# Reading a nanobody interface with a Bacillus DUF192 protein

The target is a DUF192 domain-containing protein from Bacillus: MKLLNTANGIVVAERITNAHSFFSRLKGLMFTRAFPAGSALHIQPCRSIHTFFMNYAIDVVFVDSHFEVVAVLENMQPKRVSKVYSEAASAIELPAGTIERTGINPGMILTRIRRGGNDL

The starting binder is a 118-residue nanobody: QVQLVESGGGLVQPGGSLRLSCVDSRSIFSISVLNWYRQAPGKERELVAALAPGGITTGADSVKGRFTISRDNAKNTVYLQMRDLKPEDTAVYYCNLYDTKKGELAPWGQGTQVTVSS

Predicted structure:
Amino acid sequence: MKLLNTANGIVVAERITNAHSFFSRLKGLMFTRAFPAGSALHIQPCRSIHTFFMNYAIDVVFVDSHFEVVAVLENMQPKRVSKVYSEAASAIELPAGTIERTGINPGMILTRIRRGGNDL
Amino acid sequence: QVQLVESGGGLVQPGGSLRLSCVDSRSIFSISVLNWYRQAPGKERELVAALAPGGITTGADSVKGRFTISRDNAKNTVYLQMRDLKPEDTAVYYCNLYDTKKGELAPWGQGTQVTVSS
């Protein structure tokens, strides 16, 4: 699955994967030296993000159930926790700098599309 | 509804010790990341220590070796054992729970004041 910003047609991530458990997220990101380039991690349900055990900064996009952007956190540092975003259904973790590079703002709609399929 | 009550703060001399307690009446205690924060006047709230459900801990470098986070699941209580206290440790201390299944932080409690002065 790719992640696309429908407002401007920019590919946000070449691969988006789901994390449903604390240990799945911990295994994937919290003990690595860098967030994999071109990747995104979708965490559902999620209304608040923590970086307690991380060693690098990340970008975070909070979305509602329609994948409309509720809020963005750029360059969220390790050992932090966000406030609760009451309208969020899930969160997307991205490499730091991705939000600025791909122009993601509140109110935009993101979408997941299959890799190697026709874009419709 | 999570309701967090911090206690154990007070006035202590440099080099002294305190144990902070935080009680939560909710059933999510065992699945939460337990955490302690502090906020000094004019500063942002900072993470002091966190304890994952699997037992992994992290914390601020400034308190390494001096502060220990722990839990008692039978009492739904998280502790912060503070040793070798310094004037720069003076702050309001807050506990919190991060619910790992819902992916959200609980509402903040009132906190407990720790004052380190001679």

The target site has an aromatic patch (Phe22, His50, Phe52, Phe53), a loop stretch from Pro45 to Ser48, and a flank running from Lys79 to Val84. The binder's CDR1 and CDR2 loops cover the patch, while CDR3 follows the loop stretch and reaches the flank. Numbering is sequential along each chain, not by an antibody scheme.

All structures and outcomes here are computed predictions rather than measurements. Each round makes two changes to the baseline, the best binder so far.

## CDR3 and the aromatic patch

Round 1 changes Tyr98 to Leu and Glu104 to Met. Tyr98 lies against target Ser48 and His50 and hydrogen-bonds to the Ser48 backbone; Glu104 forms a salt bridge with target Arg47. Predicted binding is far weaker than the baseline's. No reliable bound structure emerges, so either lost interaction could be responsible.

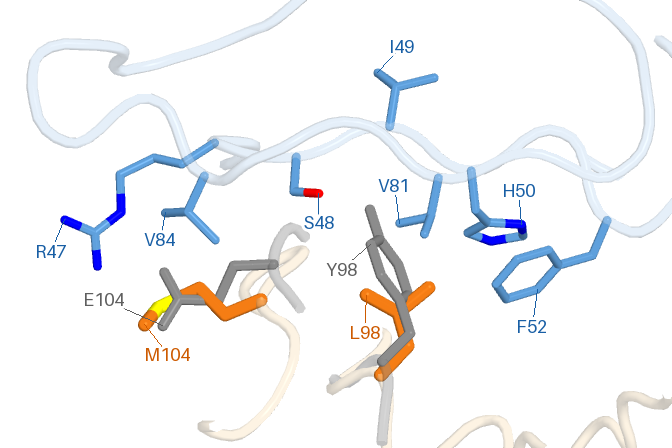
Tyr98 to Leu and Glu104 to Met near target Arg47, Ser48 and His50, with old side chains gray, new ones orange and target residues blue. Each close-up shows one of several predicted models, with close polar atoms joined by dashes; the description keeps to bonds found in a majority of the models.

Round 2 examines Ile56 to Leu and Tyr98 to Lys, replacing a CDR2 contact with target Phe53 and the ring beside target His50. Modelled binding is greatly diminished. The binder's placement is uncertain, but burying a charge at position 98 is plausibly costly.

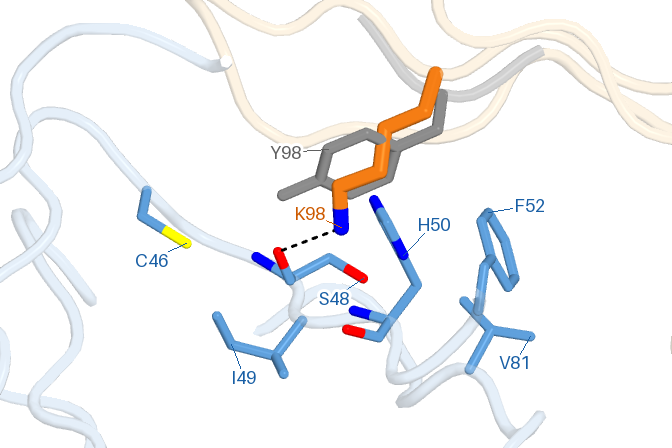
Tyr98 to Lys near target Ser48 and His50.

Round 3 changes Val33 to Pro and Gly103 to Asp. Val33, in CDR1, touches target Phe22, Phe52 and Phe53; Gly103 makes backbone-to-backbone hydrogen bonds with target Arg47 and Ser48. Together the changes severely impair predicted binding, leaving no dependable structure. Proline may distort CDR1, or aspartate may bring an unpartnered charge.

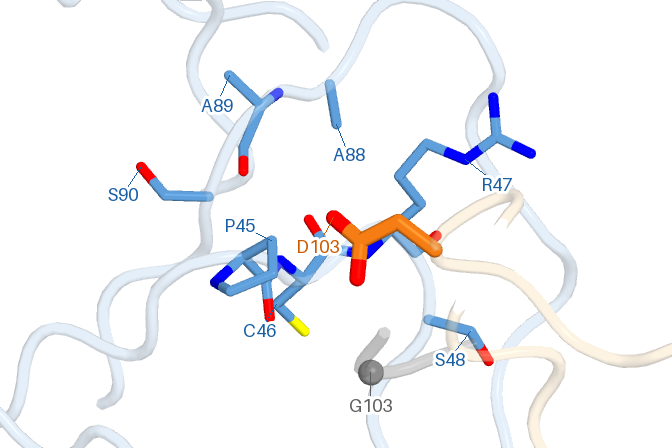
Gly103 to Asp, overlaid on the baseline's pose, near target Pro45 through Ser48.

## CDR2 and its neighbors

Round 4 changes Ala50 to Met and Pro53 to Ser, which touch target Phe52 and Phe22 respectively. The computed outcome is a large loss, with no trustworthy placement. Methionine may crowd the patch, or serine may loosen CDR2.

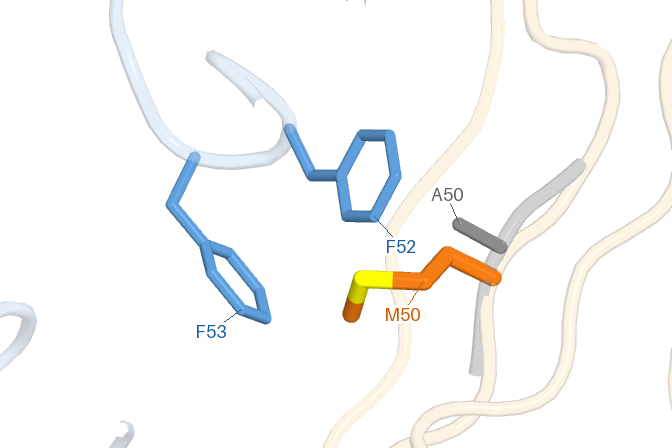
Ala50 to Met beside target Phe52 and Phe53.

Round 5 changes Thr58 to Tyr and Lys102 to Tyr. Thr58 rests on target Phe52 and Phe53, while Lys102, in CDR3, only grazes the target's loop stretch. Predicted binding falls far below the baseline's. Tyr58 trades Phe52 for target Lys79, and binder Gly59 loses its backbone hydrogen bond to that lysine. Tyr102 stays peripheral, so bulk at 58 seems the likelier cause.

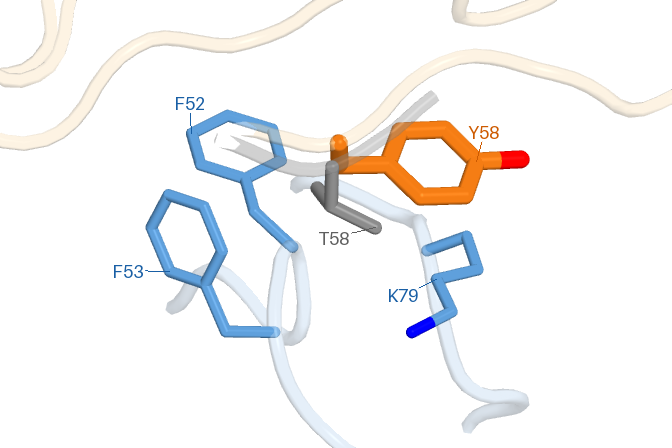
Thr58 to Tyr among target Phe52, Phe53 and Lys79.

## The loop stretch and the flank

Round 6 examines Val33 to Ile, on the target's phenylalanines, and Gly103 to Asn, where only backbone meets the target. Modelled binding is enhanced, and this variant becomes the baseline. Ile33 additionally reaches target His50. Asn103 keeps the backbone pairing, touches target Ile43 and Cys46, and hydrogen-bonds to the target's Pro45 backbone. Binder Tyr98 and Glu104 also pick up target Val81 and Val84 respectively. Both changes plausibly fill spare room, and their contributions cannot be separated.

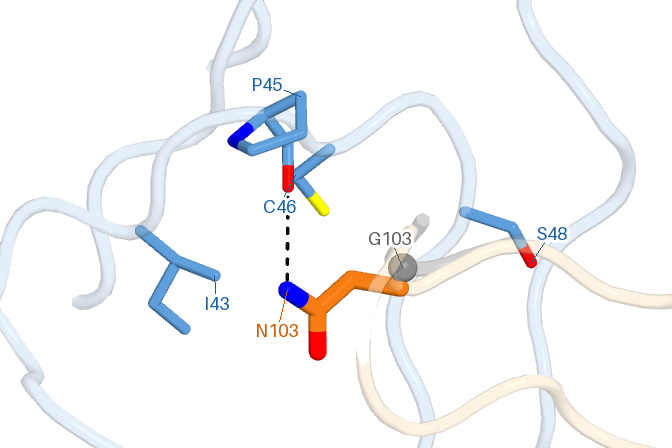
Gly103 to Asn near target Ile43, Pro45 and Cys46.

Round 7 changes Thr58 to Arg and Leu105 to Tyr. Thr58 sits on target Phe52 and Phe53, and CDR3's Leu105 on target Val81. The pair sharply impairs predicted binding. Arg58 gains hydrogen bonds but leaves Phe52 and approaches the positive target Lys79. Tyr105 spreads along the flank, while binder Glu104 loses target Val84. Repulsion and crowding may outweigh the added contacts.

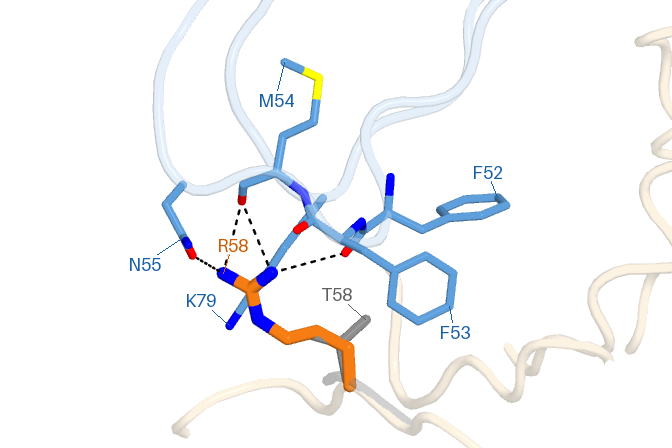
Thr58 to Arg near target Phe53, Asn55 and Lys79.

## CDR3 around target Ser48 and His50

Round 8 changes Tyr98 to Phe, removing the hydroxyl from the ring that meets target Ser48, and the peripheral Lys102 to Arg. The computed outcome is about even, so the baseline stays. Phe98 loses the hydrogen bond but lies against target Ser48, Ile49, His50 and Val81; Arg102 nears the like-charged target Arg47. The ring probably matters more than its hydroxyl.

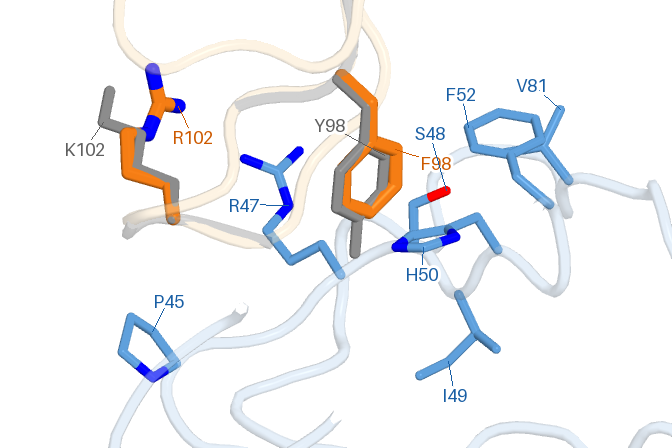
Tyr98 to Phe and Lys102 to Arg near target Arg47, Ser48 and His50.

Round 9 changes Asn103 to Ser and Leu105 to Pro. Asn103 engages target Ile43 and the loop stretch, and Leu105 covers target Val81. Predicted binding is weaker than the baseline's. Ser103 keeps the hydrogen bonds but misses Ile43. Pro105 exchanges Val81 for target Val84, which binder Glu104 releases. Poorer packing may explain the decline.

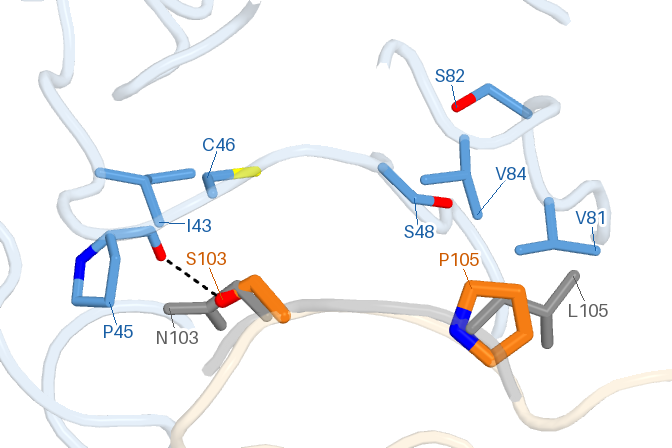
Asn103 to Ser and Leu105 to Pro near target Ile43, Val81 and Val84.

Round 10 examines Ala52 to Gly and Tyr98 to Ile. Ala52, in CDR2, touches target Phe22 and Phe53; Tyr98 touches target Ser48, His50 and Val81. Modelled binding is diminished. Gly52 scarcely reaches the patch, and Ile98 meets target His50 and Phe52 but loses Ser48 and Val81. New contacts elsewhere in CDR2 apparently fail to compensate.

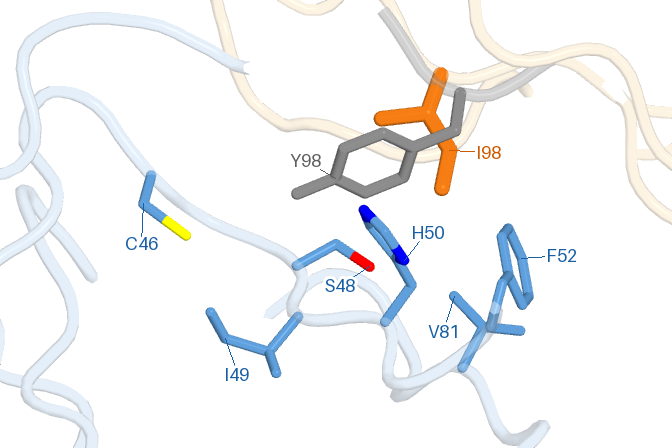
Tyr98 to Ile near target Ser48, His50 and Phe52.

Round 11 changes Tyr98 to Trp, enlarging the ring beside target His50, and Lys101 to Arg, where lysine merely brushes target Pro45. These changes greatly impair predicted binding. Arg101 stays marginal. Trp98 reaches target Phe52, but binder Tyr37 loses that contact, and binder Asn103 loses target Ile43 and its backbone bond to target Arg47. The larger ring seems to displace its neighbors.

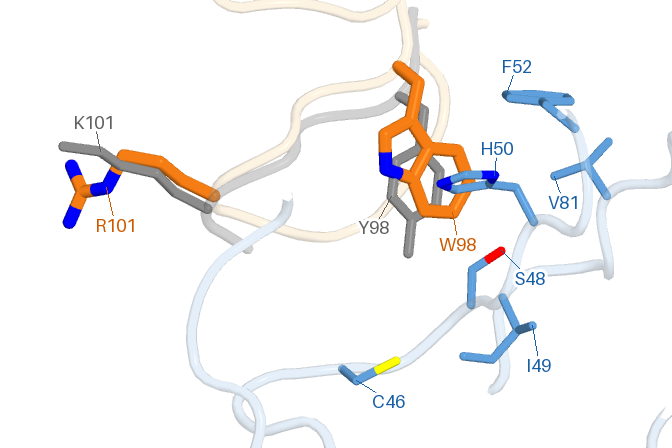
Tyr98 to Trp and Lys101 to Arg, with target Ser48, His50 and Phe52.

Round 12 changes Tyr98 to Met, replacing the ring on target Ser48 and His50, and Thr100 to His, where threonine touches target Phe22. The computed outcome is a heavy loss. With no credible bound structure, the missing ring and crowding at Phe22 are only guesses at the cause.

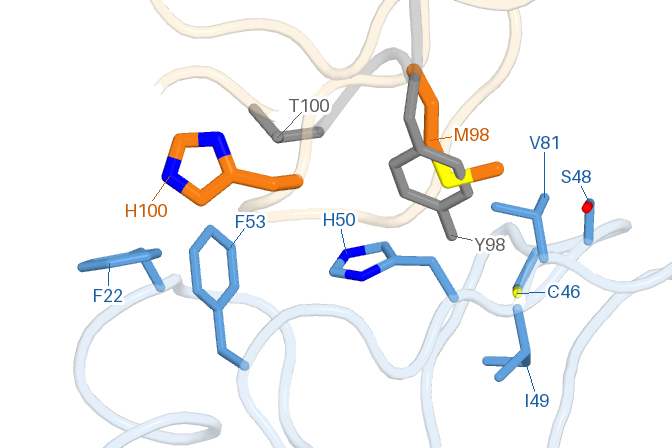
Tyr98 to Met and Thr100 to His near target Phe22 and His50.

## The rim of the patch and the flank

Round 13 changes Asn35 to Thr and Ile56 to Trp. In this baseline, CDR1's Asn35 only skims target Phe52, and Ile56 rests on target Phe53. Predicted binding is stronger, and both changes enter the baseline. Thr35 settles against Phe52, while Trp56 exchanges Phe53 for Leu26 on a target helix. Broader nonpolar coverage probably helps, though neither change is tested alone.

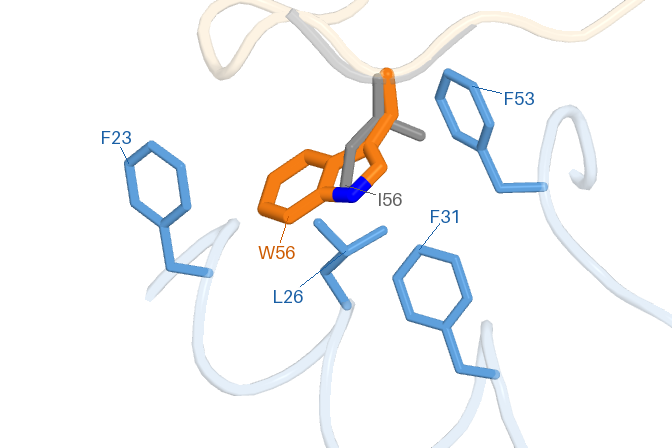
Ile56 to Trp near target Phe23, Leu26 and Phe53.

Round 14 examines Thr58 to Asp, on target Phe52 and Phe53, and Leu105 to Ala, on target Val81. Modelled binding is reduced. Asp58 forms a salt bridge with target Lys79, but both it and binder Ala50 lose Phe52, and Ala105 hardly reaches the flank. The charge pair apparently cannot repay the lost packing.

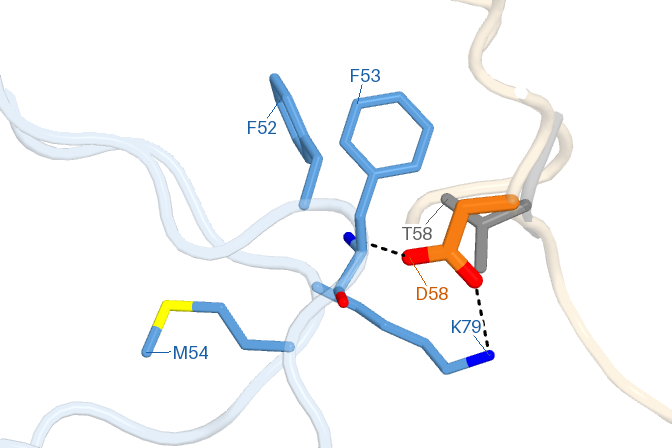
Thr58 to Asp near target Phe52, Phe53 and Lys79.

Round 15 changes Lys102 to Asp, at the fringe of the loop stretch, and Leu105 to Ser, on target Val81. Together they impair predicted binding. Asp102 remains peripheral, and Ser105 hydrogen-bonds to target Ser48. Val81 loses both position 105 and binder Tyr37, and binder Asp61 loses a salt bridge with target Lys79. Uncovering Val81 likely contributes.

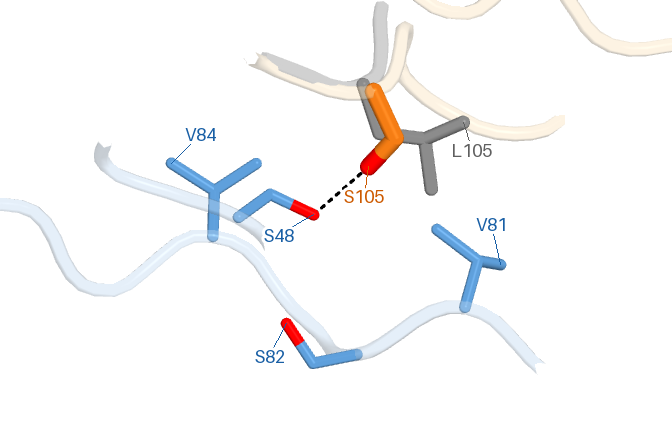
Leu105 to Ser near target Ser48 and Val81.

Round 16 changes Asn103 to Thr and Leu105 to Val, whose partners include target Ile43 and Val81 respectively. The computed outcome is a loss. Thr103 retains asparagine's contacts, and Val105 touches target Ser48 as well as Val81, so the contacts do not explain this result.

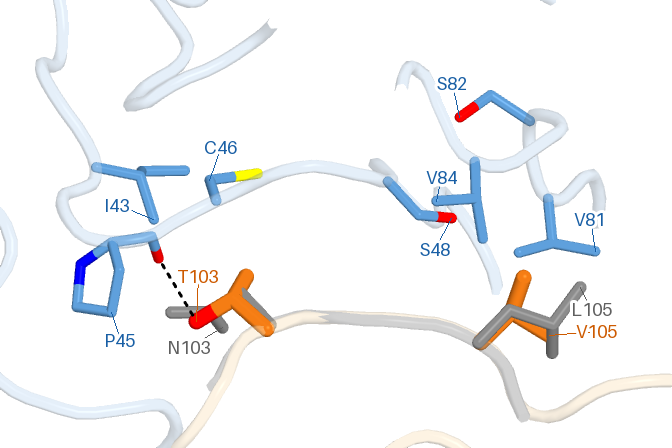
Asn103 to Thr and Leu105 to Val near target Ile43, Ser48 and Val81.

Round 17 changes Thr58 to Val, on target Phe52 and Phe53, and Asn103 to Gln, against target Ile43 and the loop stretch. Predicted binding is lower than the baseline's. Val58 keeps both phenylalanines; Gln103 keeps the hydrogen bonds but loses Ile43. The longer amide may fit less well, or threonine's hydroxyl may matter.

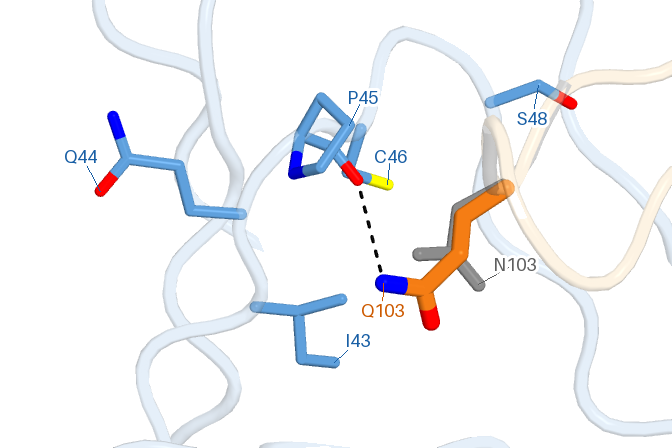
Asn103 to Gln near target Ile43, Pro45 and Cys46.

## The whole interface

The best design comes from round 13 and carries Val33 to Ile, Asn35 to Thr, Ile56 to Trp and Gly103 to Asn. It is predicted to bind far better than the starting nanobody.

Its sequence is: QVQLVESGGGLVQPGGSLRLSCVDSRSIFSISILTWYRQAPGKERELVAALAPGGWTTGADSVKGRFTISRDNAKNTVYLQMRDLKPEDTAVYYCNLYDTKKNELAPWGQGTQVTVSS

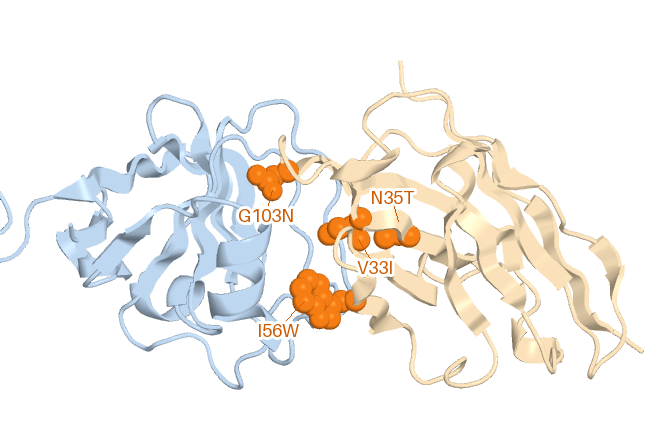
The final complex, with the target pale blue, the binder pale orange and side chains that differ from the start as orange spheres.

Because the changes come in pairs, preferences at single positions are inferences. Over the target's aromatic patch, the predictions favor close, largely nonpolar packing from binder Ile33, Thr35, Ala50, Ala52, Pro53, Thr58 and Thr100, with the large Trp56 reaching target Leu26.

In CDR3, they favor tyrosine or phenylalanine at 98, asparagine at 103 to pack and hydrogen-bond along the target loop, and leucine at 105 over target Val81. The best model also has salt bridges from binder Glu104 to target Arg47 and from binder Asp61 to target Lys79.

The predictions disfavor variants with tryptophan or a nonaromatic residue at 98, proline at 33, methionine at 50, or any tested replacement for Thr58, Asn103 or Leu105. Bulky residues at 58 accompany especially large losses. An extra hydrogen bond or salt bridge is not expected to help when existing packing is given up along with it.